# Designing a minibinder against the strands of a coil-containing protein

The target, a coil-containing protein (possibly a single domain of it): MMSNTYPRSRKIDASVDVDVFAEFGAPVQMIQNNGATDANVTFNGGSVGFVVRASETIVMNIPILGVINSDQELVVLA

The starting design, a 69-residue minibinder: SPGERYLLVSLGRDSDGRPRKIVQEIDEAQIPKIAKGATVRIVDEADVDLADIELDESANSVVLVRRAS

Computed backbone of the complex, before any changes:
Amino acid sequence: MMSNTYPRSRKIDASVDVDVFAEFGAPVQMIQNNGATDANVTFNGGSVGFVVRASETIVMNIPILGVINSDQELVVLA
Amino acid sequence: SPGERYLLVSLGRDSDGRPRKIVQEIDEAQIPKIAKGATVRIVDEADVDLADIELDESANSVVLVRRAS
């Protein structure tokens, strides 16, 4: 369902699997690492992902559709 | 999961507007939703180094890397 409200900032706790649709009801469009440590982000129980550098904000071309896990706390826009 | 797994390689942008390569592991069942909106190229994991995958910024394109199961 396309939301008619503004996306909200959501917190992803470190080392906790978060099912994006179950938790937020919308796909993740932006990831922000406000911490001092690079975040290793993985998806859907897999071992391959990507790094969100300390202080980096990334705008996604393909929104995140599944389960996200990060070894650092993140702020996401969903 | 006994189904085939893929790595979805796509582009995002950082706050300076620079392209950032994004890798998401996905299940085969998610591919039809992704393929609707993108030009898709499929490669086998054994044939490619993720670091060498390049995406065309001027097209809505992605690479699906088929993982060995």

The site runs from F43 to L65 of the target, a stretch of strands and loops. The binder's first strand forms backbone hydrogen bonds with target V59 and N61, while its second lays side chains against target F43, F50, I58, M60 and I64.

Every structure and outcome here is a computer's prediction, and none is a laboratory measurement. All replacements are in the binder, and each mutant is built from and compared with the current lead, initially the starting design.

## The first two strands

What happens with R5N and S10L together? In the first strand, R5 hydrogen bonds to the backbone of target N44, and S10 rests against target I62. The calculation strongly disfavors this mutant and finds no reliable binding pose. Asparagine may be too short to reach N44, or leucine too bulky beside I62, but the two effects cannot be separated.

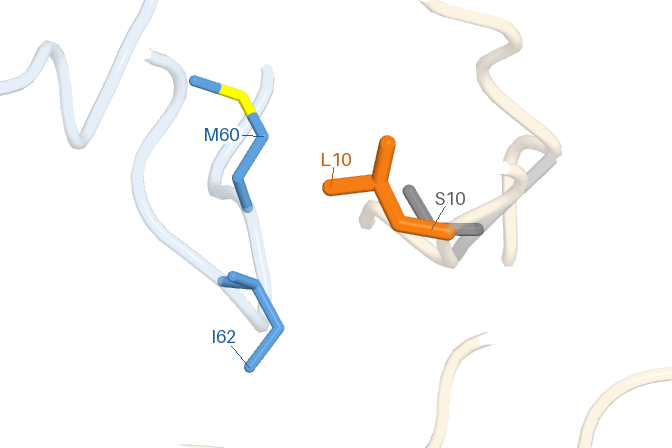
S10L near target M60 and I62, with the old side chain gray, the new one orange and target residues blue. Here and below, any dashes link polar atoms that lie close in one sampled model; a bond that most other predictions lack is treated as absent in the text.

How about R20Y with E25G, in the second strand? R20 forms a salt bridge with target E56 and a hydrogen bond to the V51 backbone, though it lies near the like-charged R53. E25 hydrogen bonds with target N44 and S47. Predicted affinity falls sharply, again without a dependable pose. Tyrosine cannot form the salt bridge and glycine tends to loosen a strand, so either could be responsible.

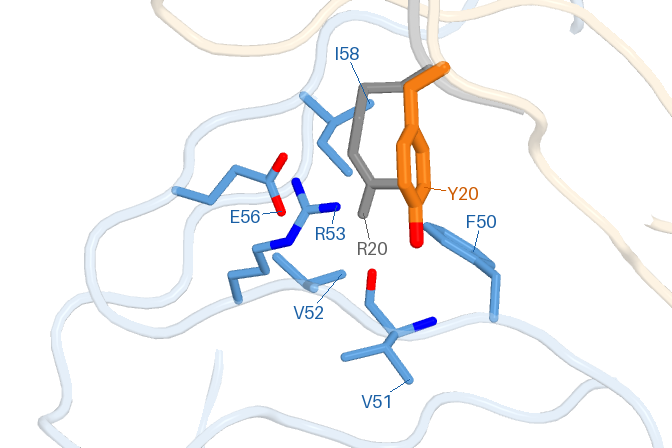
R20Y, laid onto the earlier design's pose, with target F50, V51, V52, R53, E56 and I58.

## The binder's loops

Does A59E matter? The binder's A59 sits in a loop with no lasting contact with the target. Predicted affinity is essentially unchanged, and the starting design stays the lead. The glutamate finds no partner either, which probably explains the indifference.

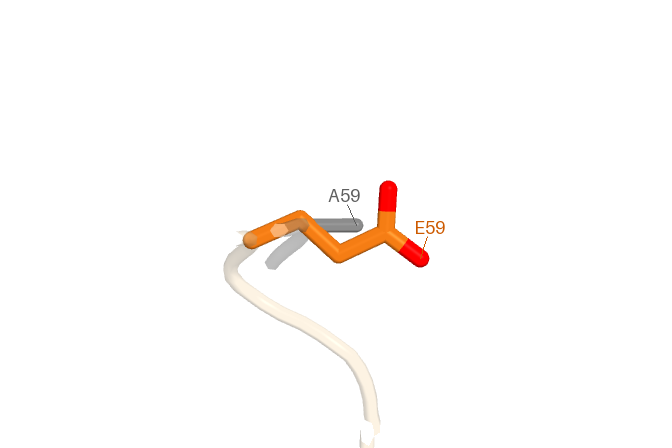
A59E, with no target residue close enough to draw.

What if A59E comes with S15Q and R67P? S15, just past the first strand, pairs its backbone with target T57, while R67 only grazes target V48. The calculation favors this mutant, and all three replacements enter the current lead.

Q15 keeps the backbone pairing and adds side-chain hydrogen bonds to the backbones of target S55 and T57. P67 makes no regular contact, and binder L11 loses its backbone bond with target N61. Glutamine's longer polar reach is a plausible source of the gain, although the proline could contribute too.

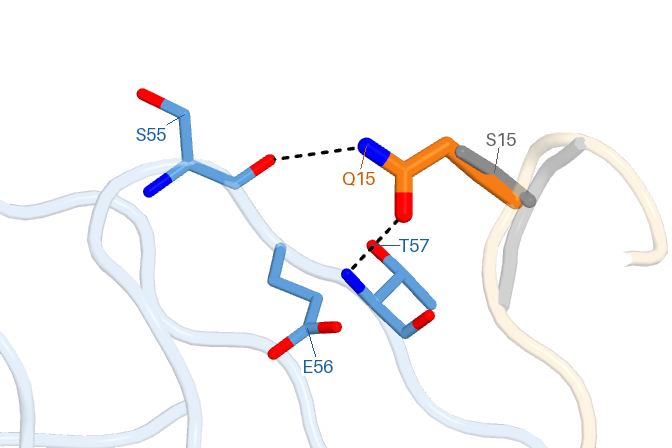
S15Q beside target S55, E56 and T57.

## The second strand and the loop before it

How does V23W fare? V23 lies against target G49. By the model, this mutant is less likely to bind. The tryptophan leans on target F50 instead, and neighboring binder I22 loses contact with target I58, suggesting that the large ring disturbs the strand's fit.

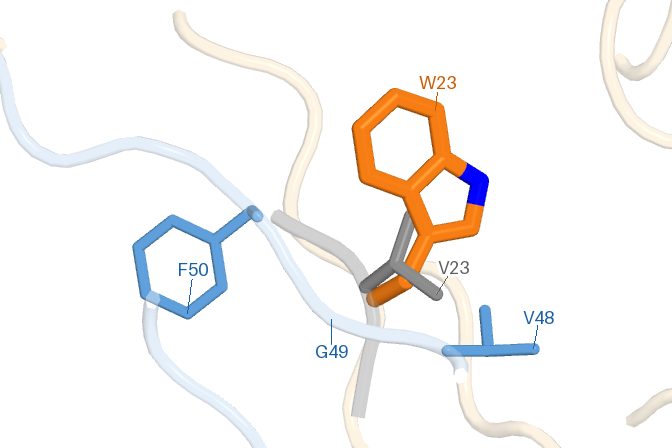
V23W with target V48, G49 and F50.

What do D14S and E25M do together? D14 sits close to target E56, another negative charge. In the current lead, E25 touches target G46 and bonds through its backbone to N44. The calculation has no real preference, so neither replacement is kept.

S14 hydrogen bonds to E56, M25 retains both of the glutamate's contacts, and binder L11 regains its bond with target N61, while R5 loses some packing on target N44. Relieving the charge repulsion brings no net benefit in this combination.

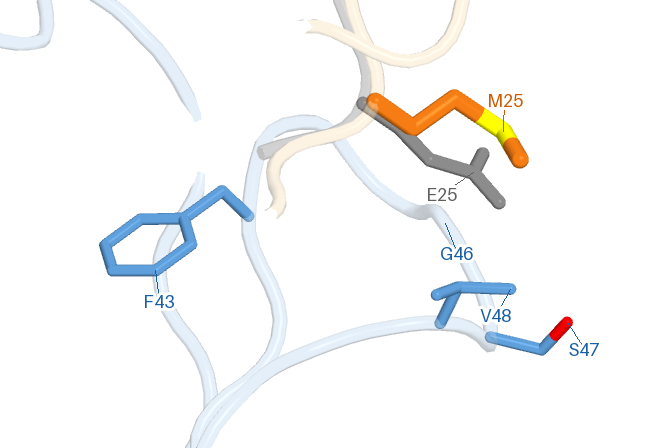
E25M with target F43, G46, S47 and V48.

And Q15P with E25D? Q15 holds target S55 and T57 through hydrogen bonds, and E25 meets target N44 and G46. This mutant is far less likely to bind, by the model, which cannot place it with confidence. Proline has neither a backbone NH nor a polar side chain, so it probably disrupts the bonding at T57, but the shorter aspartate may share the blame.

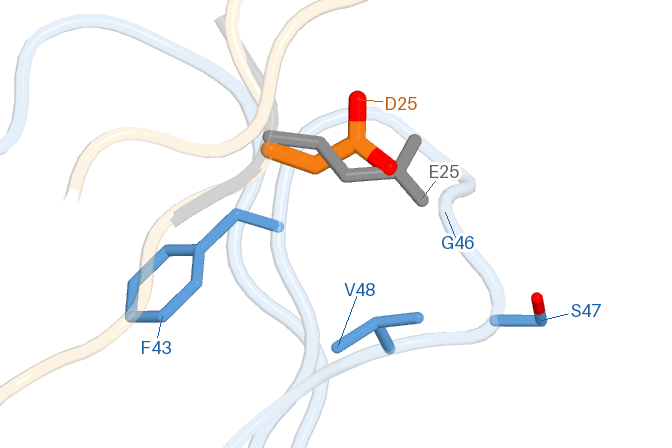
E25D with target F43, G46, S47 and V48.

What does Q15Y do alone? It exchanges the amide that bonds to target S55 and T57 for an aromatic ring. Predicted affinity drops steeply, and no convincing pose emerges. Tyrosine can hydrogen bond, but its rigid bulk likely cannot reach the same backbone groups.

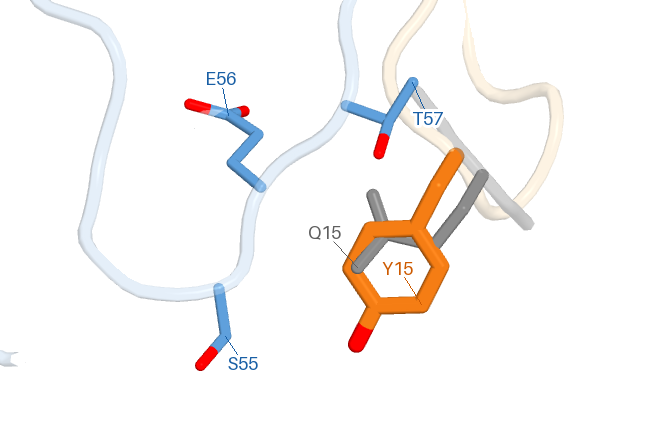
Q15Y beside target S55, E56 and T57.

What about the smaller Q15V, at the same S55 and T57 contact? The calculation disfavors it. Valine packs against target T57, but the hydrogen bonds are gone, including the one between backbones. Hydrophobic contact seems a poor substitute for polar bonding here.

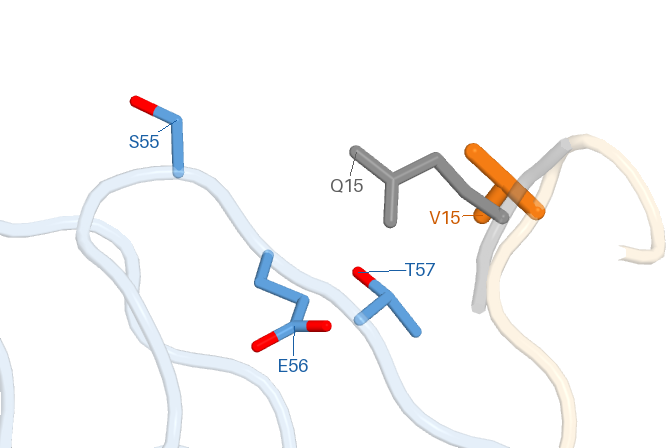
Q15V beside target S55, E56 and T57.

How does D14F combine with E25D? D14 faces the like charge of target E56, and E25 contacts target N44 and G46. The result is a large fall in predicted affinity.

F14 packs against target E56 and I58, and D25 keeps the old contacts while adding a bond to the V48 backbone. However, binder Q15 loses its side-chain bonds to target S55 and T57, perhaps displaced by the adjacent ring. E25D appears in another strongly disfavored mutant too, so it is also suspect.

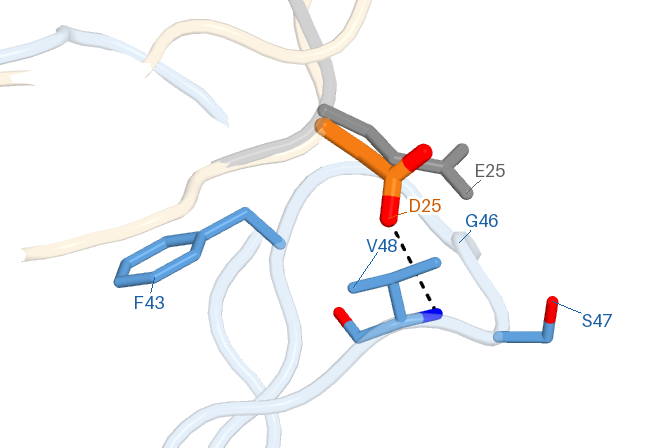
E25D, in the mutant carrying D14F, with target F43, G46, S47 and V48.

## Around target I62, L65 and V48

What comes of K33L and I34V in the binder's helix? K33 has no consistent target contact, and I34 just brushes target I62. Predicted affinity rises, and the current lead takes on both replacements.

L33 lightly touches target L65, and V34 packs against I62 and L65. Binder L11 recovers its backbone bond with target N61, although I22 loses target I58. The pair probably gives this hydrophobic patch a better-fitting nonpolar partner.

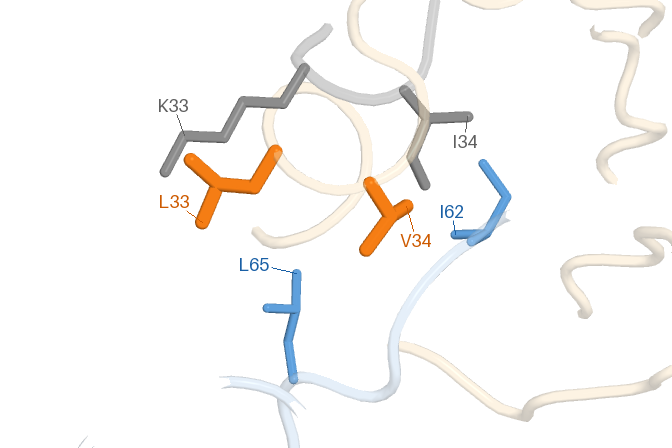
K33L and I34V with target I62 and L65.

Next, what about V62A? The binder's V62, in its fourth strand, packs against the target's I62. The model rates this mutant more likely to bind, and it becomes the current lead. Alanine makes only glancing contact with I62. Less crowding could be the reason, but the contacts alone do not explain the gain.

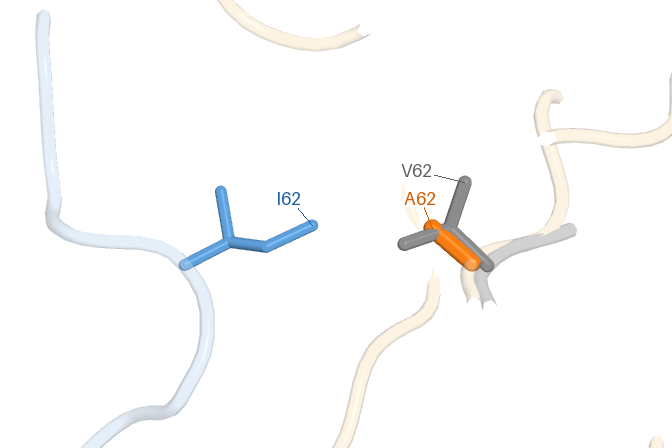
Binder V62A beside target I62.

How does L7F compare? L7, in the first strand, rests on target V48. Predicted affinity falls. Phenylalanine touches the same valine and gains no new partner, so the contacts offer no clear cause, though the ring may fit less comfortably.

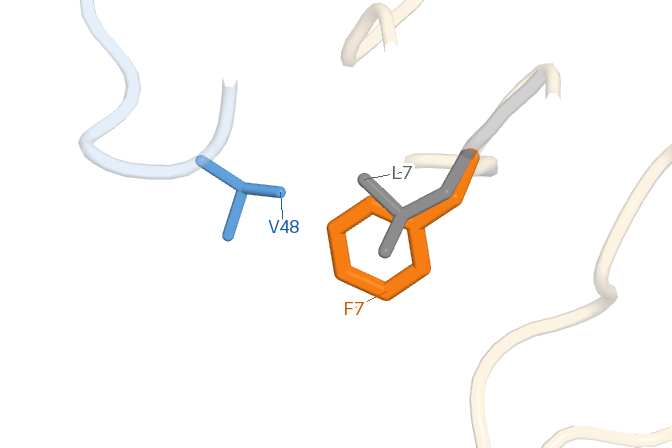
L7F beside target V48.

And the same replacement one position along, L8F? In the current lead, L8 only skims target I62. The calculation scores it about level, and it is not adopted. F8 packs against I62 while binder V34 loses that contact, so one may simply be traded for the other.

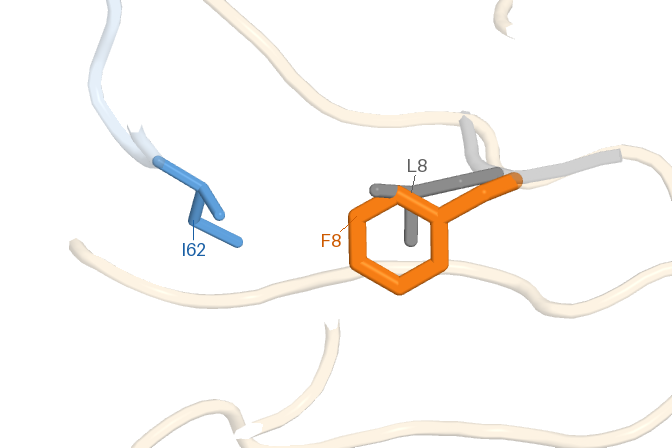
L8F beside target I62.

## Along the strands and into the helix

What follows from Q15L with E25I? Q15 supplies the hydrogen bonds to target S55 and T57, and the E25 backbone bonds to target N44. This mutant is disfavored by the calculation. L15 packs on target T57 and I25 on F43, but both lose their hydrogen bonds. That echoes Q15V, although either replacement could carry the cost.

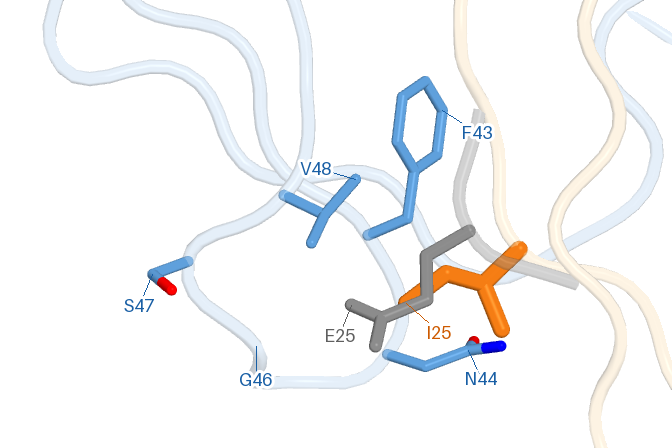
E25I with target F43, N44, G46, S47 and V48.

What is the effect of R13G with K21R? R13 pairs its backbone with target V59, and K21 has slight contact with target F50. The model finds binding less likely. Both contacts survive and binder N60 gains a hydrogen bond to target N61, but binder L11 loses its backbone bond to that residue. A flexible glycine may weaken the strand pairing, though K21R is not tested separately.

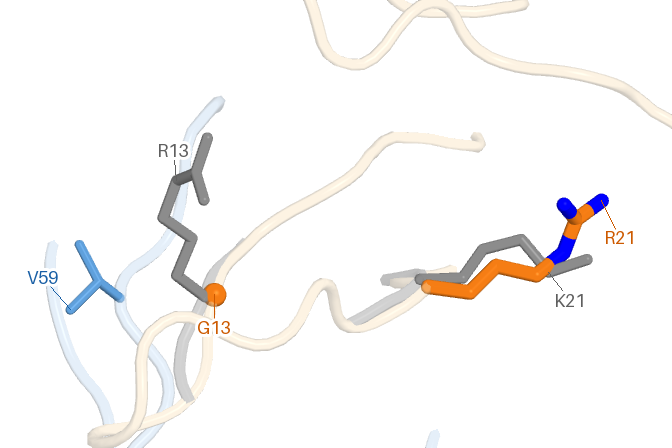
R13G and K21R, with target V59.

What if L8F is joined by Q30N? L8 lightly touches target I62, and Q30, in the helix, grazes target N44, L65 and G66. Predicted affinity rises, and both replacements are kept.

F8 again takes over the I62 contact from binder V34, while N30 has no persistent target contact. Since L8F alone makes little difference, Q30N appears to tip the balance, by itself or together with F8. The contacts do not show why.

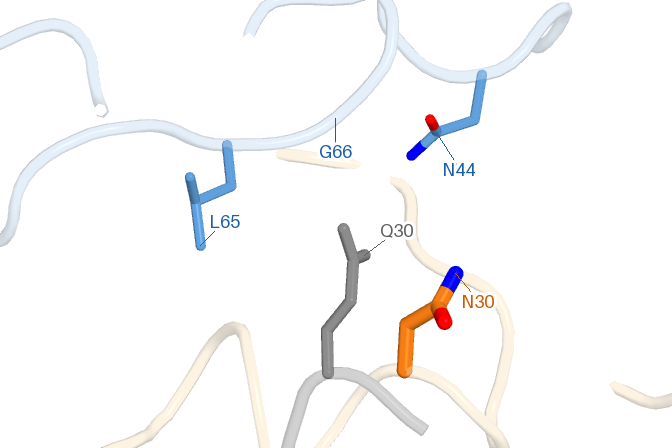
Q30N with target N44, L65 and G66.

## What the target asks of a binder

The best design overall carries L8F, S15Q, Q30N, K33L, I34V, A59E, V62A and R67P. Its modelled interface is confident, and the calculation favors it far above the starting design.

Its sequence: SPGERYLFVSLGRDQDGRPRKIVQEIDEANIPLVAKGATVRIVDEADVDLADIELDESENSAVLVRPAS

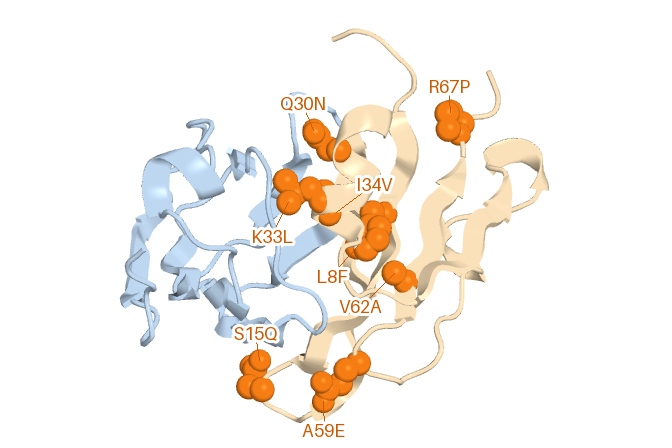
The final complex, with the target pale blue, the binder pale orange and side chains that differ from the start as orange spheres.

The predictions favor a binder that pairs backbone to backbone with target N61, V59 and T57, through binder positions 11, 13 and 15. Glutamine suits position 15, where it also reaches the S55 and T57 backbones. Tyrosine and valine are disfavored there, as are mutants containing proline or leucine at that position.

Around target I62 and L65, the predictions favor nonpolar side chains of carefully matched size: F8, L33, V34 and a small A62, with the shorter N30 nearby. Binder L7 and V23 cover target V48 and G49, and both are better left without aromatic rings. Binder I22 on target F50 and M60, and Q24 on F43 and I64, complete the packing but are never varied.

Binder R5, S10, R13, R20 and E25 are worth retaining, with the caveat that each is replaced only in pairs. R20 supplies the salt bridge to target E56, and position 25 bonds through its backbone to N44, tolerating methionine alongside D14S. Above all, the predictions favor avoiding glycine in the contacting strands and any extra packing that costs hydrogen bonds to the target's backbone.